Mutating a nanobody against a YCII-related protein

The starting design is a 112-residue nanobody that sits on a largely helical face of a YCII-related domain-containing protein from Actinomycetes. All structures and binding effects here are model predictions, and experiments might show otherwise.

Target: MSIYAVTYLYADDTALKDRHRPEHREFLGALHAEGTLLASGPYTDEDGGALLILQGEGTAAEVLSVLDPDPFRREGVVLERSIRPWNVVIGGFGTA

Starting design: EVQLVESGGGLVQAGGSLRLSCVASGITDRSYLMAWYRQPPGNERDWVATIVRDRPFYADSVKGRFTVSRDNAKNTLYLQMNSLEPEDTATYYCWDAKRHIWGQGTLVTVSS

Folding the sequences together gives this model.
């Protein structure tokens, strides 16, 4: 089980984002409840994007593919996404 | 080892219905996240539906017509396809997110 940092870059289209946000949050909430998504949230600066912390088995590409059904990706709210493996050295998600 | 075997594909007239099944064999522990994808002839594989535990999610092109469900006792994922259109013609694949494996696919052909 490895941890990955996924970055979304959002389109500059507030109406599109608002229209799809409820189903997007429902989808990510389901992934969080079953344990694949450890955390997510938008960046608070001006660039328009989000960070998602995932855990999973397999390659980075395989882990990223779990997000393919995200309404934000399917409806064009997400222009680009990237994934990087991430080693938690200090702190953690879900560990004592 | 776990294998996915799809079934239920075939030829159907537009407006018709089909129910696809995906049976997982080699049962050890359940994948909570499973999906259906489809590949139209000569095209890329497209996402159709995902189920996370019992919460379904659908591509816009199939909402209201397709229903994904699962029977955990039988380790089977279903796709009920209603009001089929020629554009639904494709090979349909089952996907297990936990194991990152695909089934062999089952062909659905919708004729006008």
């Amino acid at each position: 089980m490895s941890i990955y940092a996924v970055t979304y870059l959002y389109a500059d289209d507030t109406a599109l984002k608002d229209r799809h946000r409820p189903e997007h949050r429902e989808f990510l909430g389901a992934l969080h409840a079953e344990g694949t998504l450890l955390a997510s949230g938008p960046y608070t600066d001006e660039d328009g994007g989000a960070l998602l912390i995932l855990q999973g088995e397999g390659t980075a590409a395989e882990v990223l593919s779990v997000l393919d059904p995200d309404p934000f990706r399917r409806e064009g709210v997400v222009l680009e996404r990237s994934i990087r493996p991430w080693n938690v050295v200090i702190g953690g998600f879900g560990t004592a | 080892e776990v294998q996915l075997v799809e079934s239920g594909g075939g030829l159907v007239q537009a407006g018709g219905s089909l129910r696809l099944s995906c049976v997982a064999s080699g049962i050890t522990d359940r994948s909570y996240l499973m999906a259906w994808y489809r590949q139209p002839p000569g095209n890329e594989r497209d996402w159709v539906a995902t189920i996370v535990r019992d919460r379904p999610f659908y591509a816009d092109s199939v909402k209201g017509r397709f229903t994904v469900s699962r029977d955990n006792a039988k380790n089977t994922l279903y796709l009920q396809m209603n009001s089929l259109e020629p554009e639904d013609t494709a090979t349909y694949y089952c996907w297990d997110a936990k194991r990152h494996i695909w089934g062999q696919g089952t062909l659905v052909t919708v004729s006008s």

Numbering runs sequentially along each chain, without an antibody scheme. From the binder's CDR1, Y32 rests on target E34 and L33 on target L31. From CDR2, T50 meets target P69, V52 and R53 lie against target E34, R55 forms a salt bridge with target E26, and F57 covers target E26, F27 and A30. From CDR3, W95 lies on target S65 and V66, and H100 reaches target E57 and E62. Framework W47 leans on target P69 and R74. Each step mutates the binder from the reference, meaning the best design so far.

Step 1 is T50R/R55E. In silico, affinity falls far below the reference, and the variant cannot be placed reliably. A long arginine may not fit where threonine met target P69, and glutamate would face its own charge at target E26. Either could be responsible.

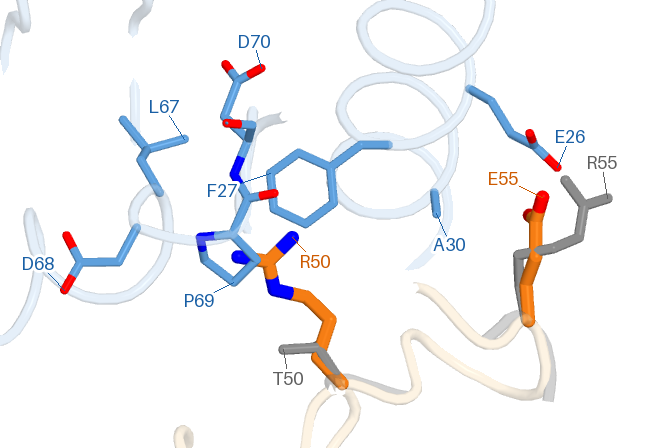
T50R/R55E laid onto the earlier pose near target E26 and P69, with old side chains gray, new ones orange and target residues blue. Throughout, dashed lines are the polar contacts of just the one model drawn; the text counts only contacts that most of the models share.

Step 2, Y32F/F57L on the target: probably a severe impairment. No dependable pose emerges. The binder loses a hydroxyl near target E34 and the ring that covered target E26, F27 and A30, and this step cannot separate the two effects.

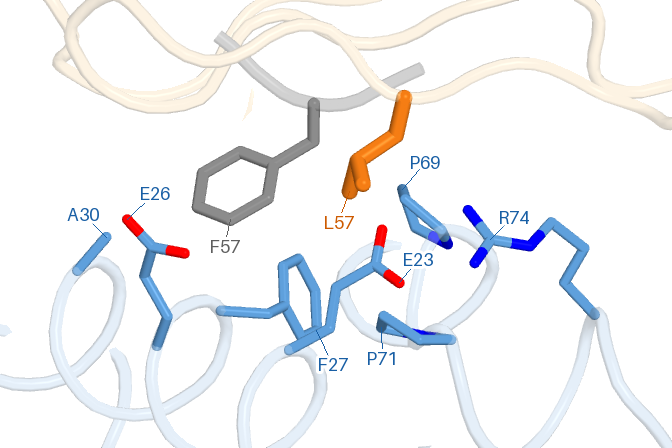
F57L near target E26, F27 and A30.

Step 3 is F57Y, and predicted binding worsens sharply. The mutation adds only a hydroxyl to the ring lying against target F27. With no trustworthy pose for the variant, the contacts do not explain so large a drop.

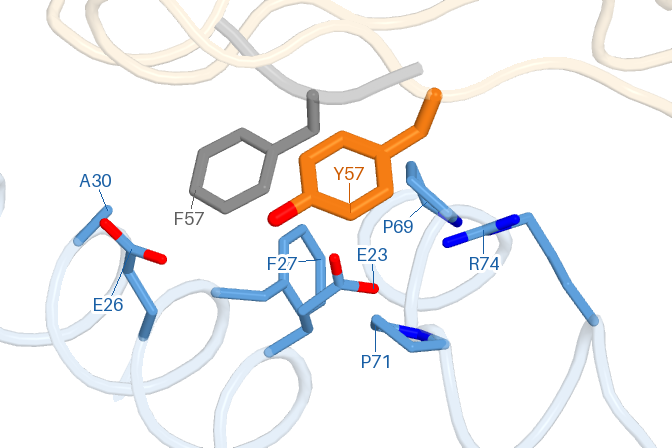
F57Y near target E26, F27, A30 and P69.

Step 4, V52L, leaves the modelled hold on the target far looser, with the binder's placement uncertain. Valine fits against target A30 and E34, so the longer leucine may crowd that helix.

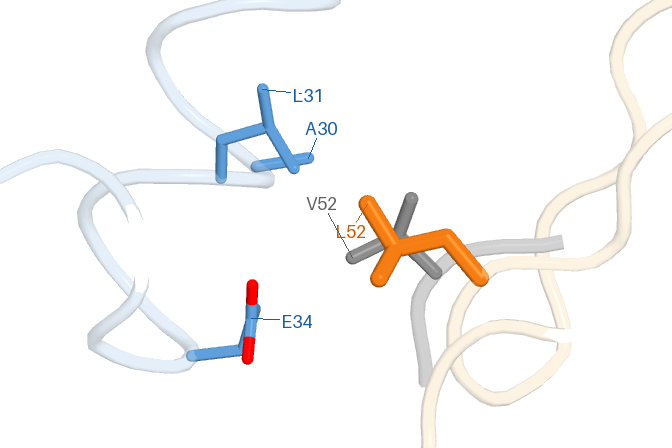
V52L beside target A30, L31 and E34.

In step 5, the Y58D mutation seems to hurt predicted binding, and no clear pose results. Binder Y58 only grazes target E23. Aspartate could repel that glutamate or unsettle CDR2, but so light a contact is thin evidence.

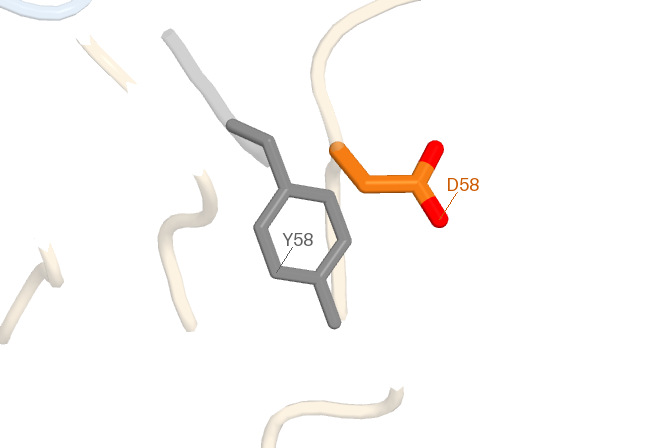
Y58D, with no target residue close enough to draw.

My read on step 6, L33D: probably a large loss in computed affinity. The variant finds no settled position. Leucine makes a hydrophobic contact with target L31, and burying a carboxylate there would likely strip away its water without supplying a partner.

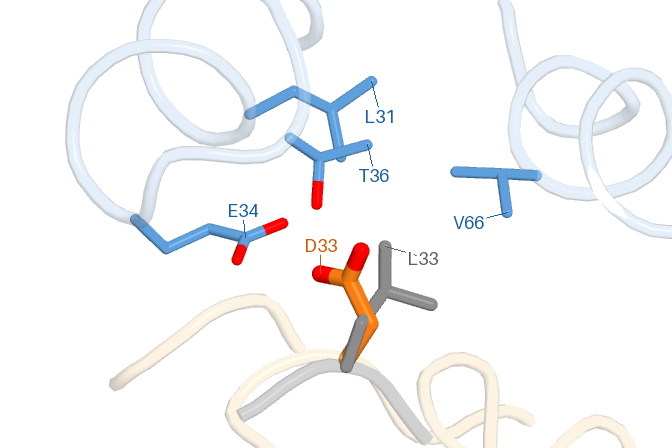
L33D among target L31, E34, T36 and V66.

Step 7 is H100E. In silico, affinity declines steeply, and the pose becomes unreliable. Histidine hydrogen bonds to the backbone of target E57 and rests on target E62. A glutamate between these acidic residues is plausibly repelled.

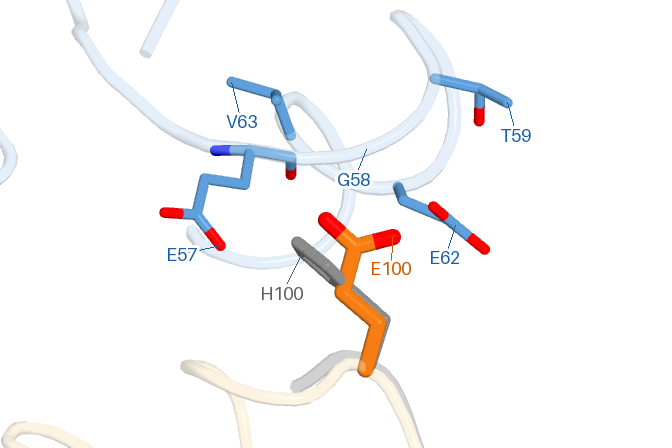
H100E laid onto the earlier pose near target E57 and E62.

Step 8, T50S on the target: a large predicted impairment, with no convincing placement. Serine keeps the hydroxyl but lacks threonine's methyl group, which suggests that this small nonpolar surface matters against target P69.

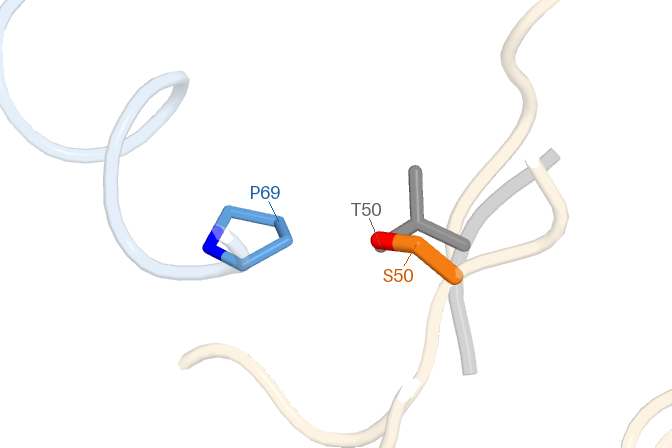
T50S beside target P69.

In step 9, modelled binding with R55H/H100K worsens greatly, and the geometry is unresolved. Histidine is unlikely to keep the salt bridge to target E26, while lysine may miss the backbone hydrogen bond to target E57. Neither mutation can be blamed alone.

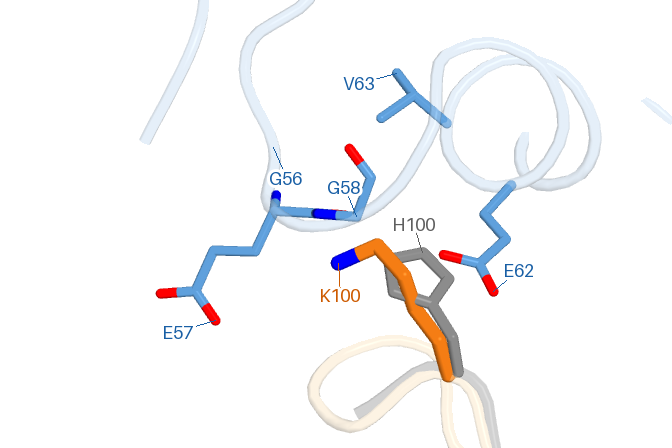
H100K laid onto the earlier pose near target E57, G58 and E62.

Step 10, Y32F, leaves the predicted hold about as it was. The ring loses steady contact with target E34, but binder K98 gains a salt bridge to it, perhaps compensating. Binder D60 pairs with target R74, which also comes near the like charge of binder K63. This tolerance points to F57L as the likelier problem in step 2. The starting design remains the reference.

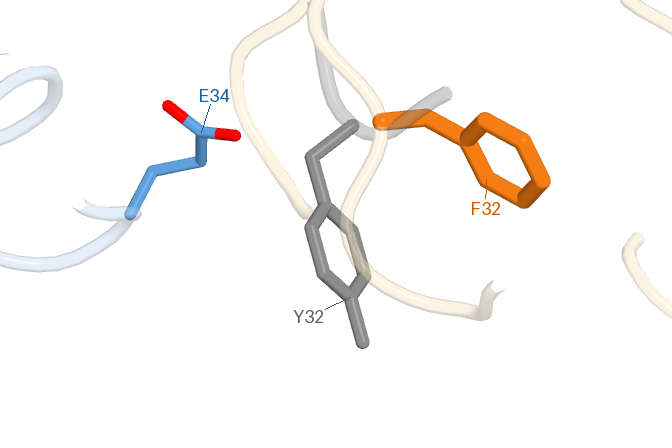
Y32F beside target E34.

In step 11, Y32S/R55L seems to help predicted binding. Serine both touches and hydrogen bonds to target E34, where tyrosine only rested. Leucine stays against target E26 without the salt bridge. Binder L33, V52 and F57 gain contacts with target V66, F27 and E23 respectively, while binder W95 leaves V66. A short hydrogen bond donor plausibly suits the glutamate, but the credit belongs to the pair, and both enter the reference.

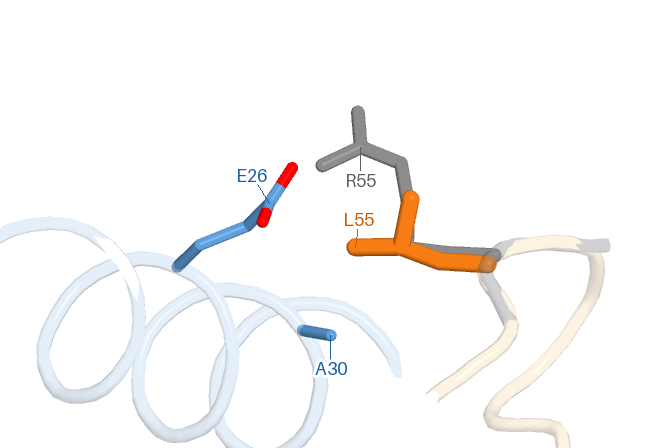
R55L near target E26 and A30.

My read on step 12, F57Y on this new reference: probably a large gain in computed affinity. The ring keeps target F27 and trades target E23 and E26 for P69, a more nonpolar seat. In the framework, Y37 gains hydrogen bonds to target D68 and the S65 backbone, and W47 reaches D68, although binder S32, V52 and L55 lose some packing. The binder seems to settle differently. Since the same mutation fares badly in step 3, its benefit appears to depend on Y32S/R55L. It is carried forward.

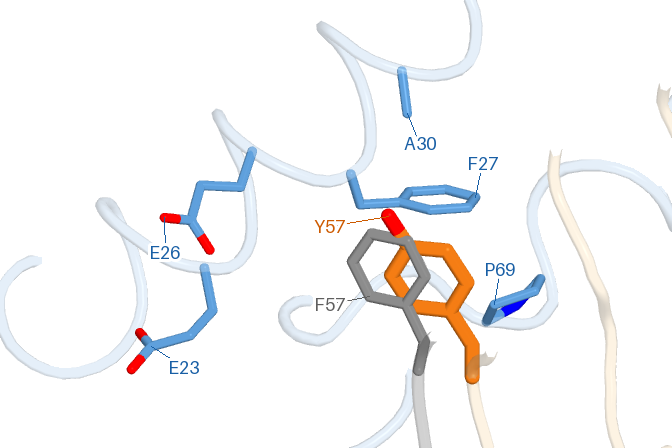
F57Y near target E23, E26, F27 and P69.

Step 13 is H100S. In silico, affinity improves over the reference. Histidine by now lies against target E57, G58 and E62 and hydrogen bonds to E62. Serine keeps that bond and the E57 contact with less bulk, and binder S32 again nestles against target E34. A small donor may fit this acidic patch more easily. H100S joins the reference.

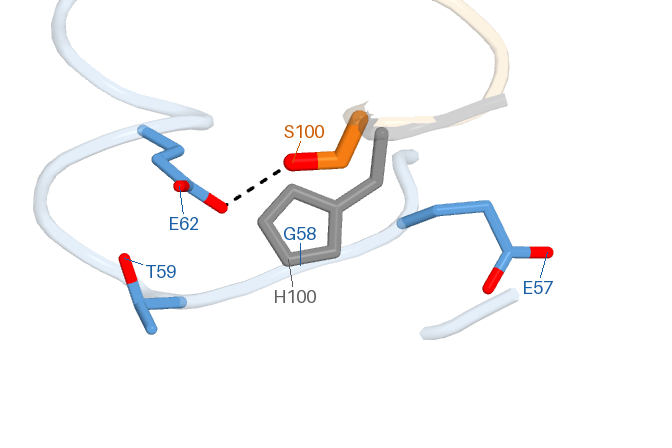
H100S near target E57, G58 and E62.

Step 14, T50Q/S100T on the target: probably a severe impairment, with no credible pose. Glutamine is longer and more polar than the threonine on target P69, and the new threonine adds a methyl near target E57 and E62. The earlier sensitivity of binder position 50 makes T50Q a suspect, though it is not isolated.

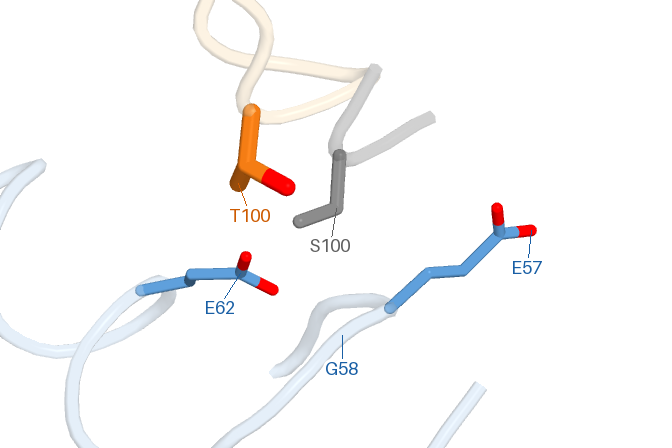
S100T near target E57, G58 and E62.

In step 15, predicted binding with L55P/Y57L worsens greatly. Binder L57 still touches target F27 and P69, and proline gives up only a glancing contact with target A30. Elsewhere, binder L33 loses target T36 and V66, and binder V52 exchanges target L31 for E34. Proline may distort CDR2, or leucine may support the pose less well than a ring.

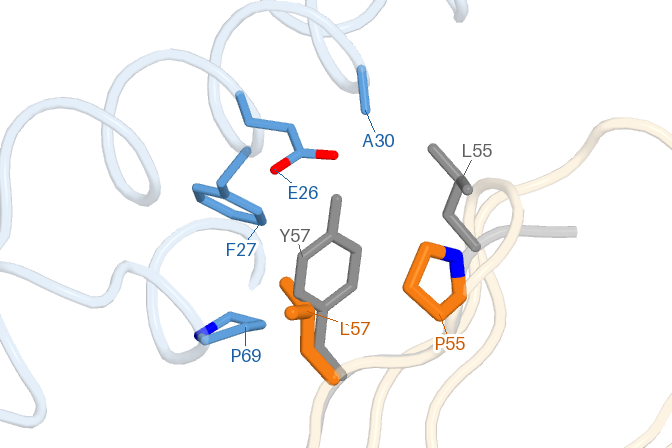
L55P/Y57L near target E26, F27, A30 and P69.

Step 16, Y57W, leaves the modelled hold much the same. Tryptophan keeps target F27 and P69 and extends to target E23 and E26. There is room for a larger ring, but touching those glutamates apparently adds little. The reference keeps tyrosine.

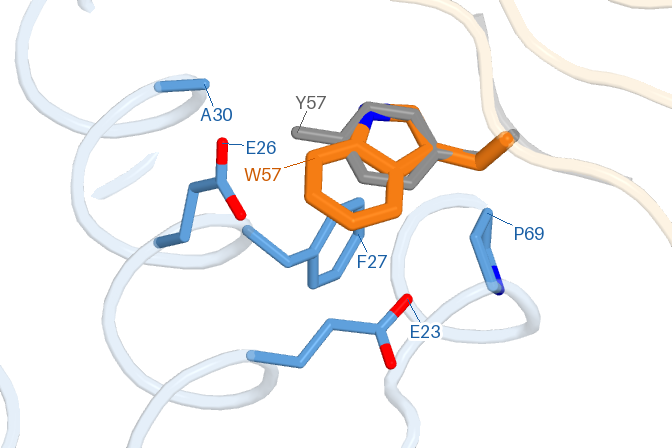
Y57W near target E23, E26, F27 and P69.

In step 17, the Y57P mutation seems to hurt computed binding. Proline retains target P69 but no longer reaches target F27. Binder S32 loses its packing against target E34, and binder K98 its hydrogen bond to target T36. New contacts from binder V52 and R53 apparently do not make up for the missing aromatic ring.

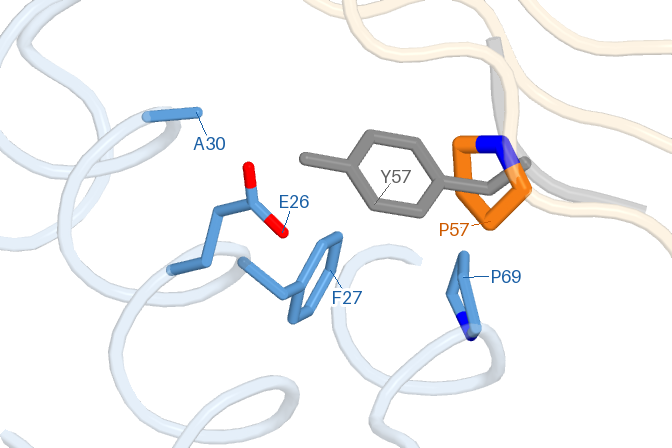
Y57P near target F27 and P69.

My read on step 18, Y57F: probably no real difference in predicted affinity. Phenylalanine touches target F27 and P69 just as tyrosine does. In this background the ring seems to matter more than the hydroxyl, so the gain in step 12 is not simply explained by a hydroxyl contact. The reference is unchanged.

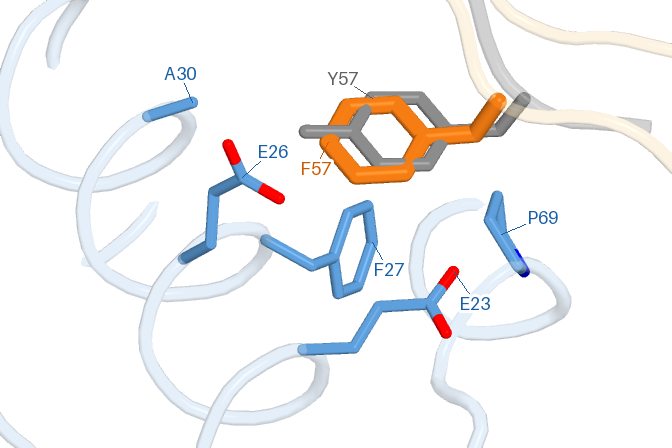
Y57F near target F27 and P69.

Step 19 is L33N/W95I. In silico, affinity declines relative to the reference. Leucine sat against target L31, T36 and V66, whereas asparagine only brushes that area. Isoleucine keeps none of tryptophan's contacts with target E62, S65 and V66. Binder S32 and K98 also lose hydrogen bonds, though the backbone of binder Y58 gains one to target R74. Lost hydrophobic cover is the likely cost, with each mutation's share unknown.

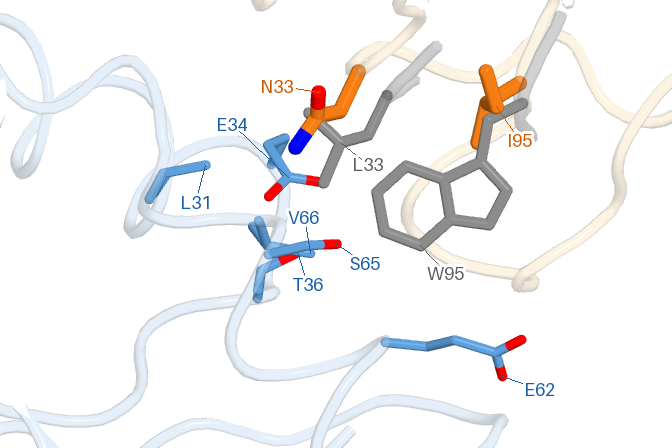
L33N/W95I near target L31, T36, E62, S65 and V66.

The best design is the step 13 reference, Y32S/R55L/F57Y/H100S. It is predicted to bind far better than the start, and its interface is modelled with confidence.

Final design: EVQLVESGGGLVQAGGSLRLSCVASGITDRSSLMAWYRQPPGNERDWVATIVRDLPYYADSVKGRFTVSRDNAKNTLYLQMNSLEPEDTATYYCWDAKRSIWGQGTLVTVSS

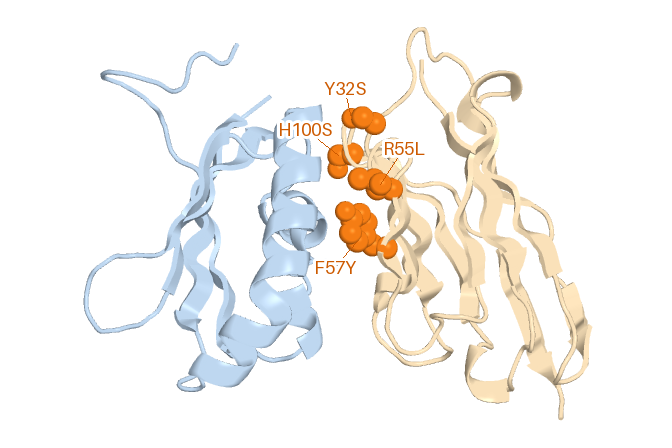
The final complex, with the target pale blue, the binder pale orange and the Y32S/R55L/F57Y/H100S side chains as orange spheres.

The predictions favor a binder that covers the target's nonpolar F27, L31, V66 and P69 with closely fitting side chains. Binder position 57 does best with an aromatic ring spanning target F27 and P69, and tyrosine, phenylalanine and tryptophan serve about equally in the final background. Binder positions 50 and 52 favor compact, branched threonine and valine, while L33 and W95 supply hydrophobic cover around target L31 and V66. Framework Y37, W47 and W102 also engage the target, though none is varied here.

At the acidic rim, the predictions favor small neutral hydrogen bond donors: binder S100 for target E62 and, introduced together with L55, binder S32 for target E34, which binder K98 also engages. The salt bridge to target E26 appears dispensable. The predictions disfavor acidic residues at binder positions 33, 58 and 100, trimming T50, enlarging V52 and removing the aromatic ring at 57. They also suggest retrying a rejected mutation once its surroundings have changed.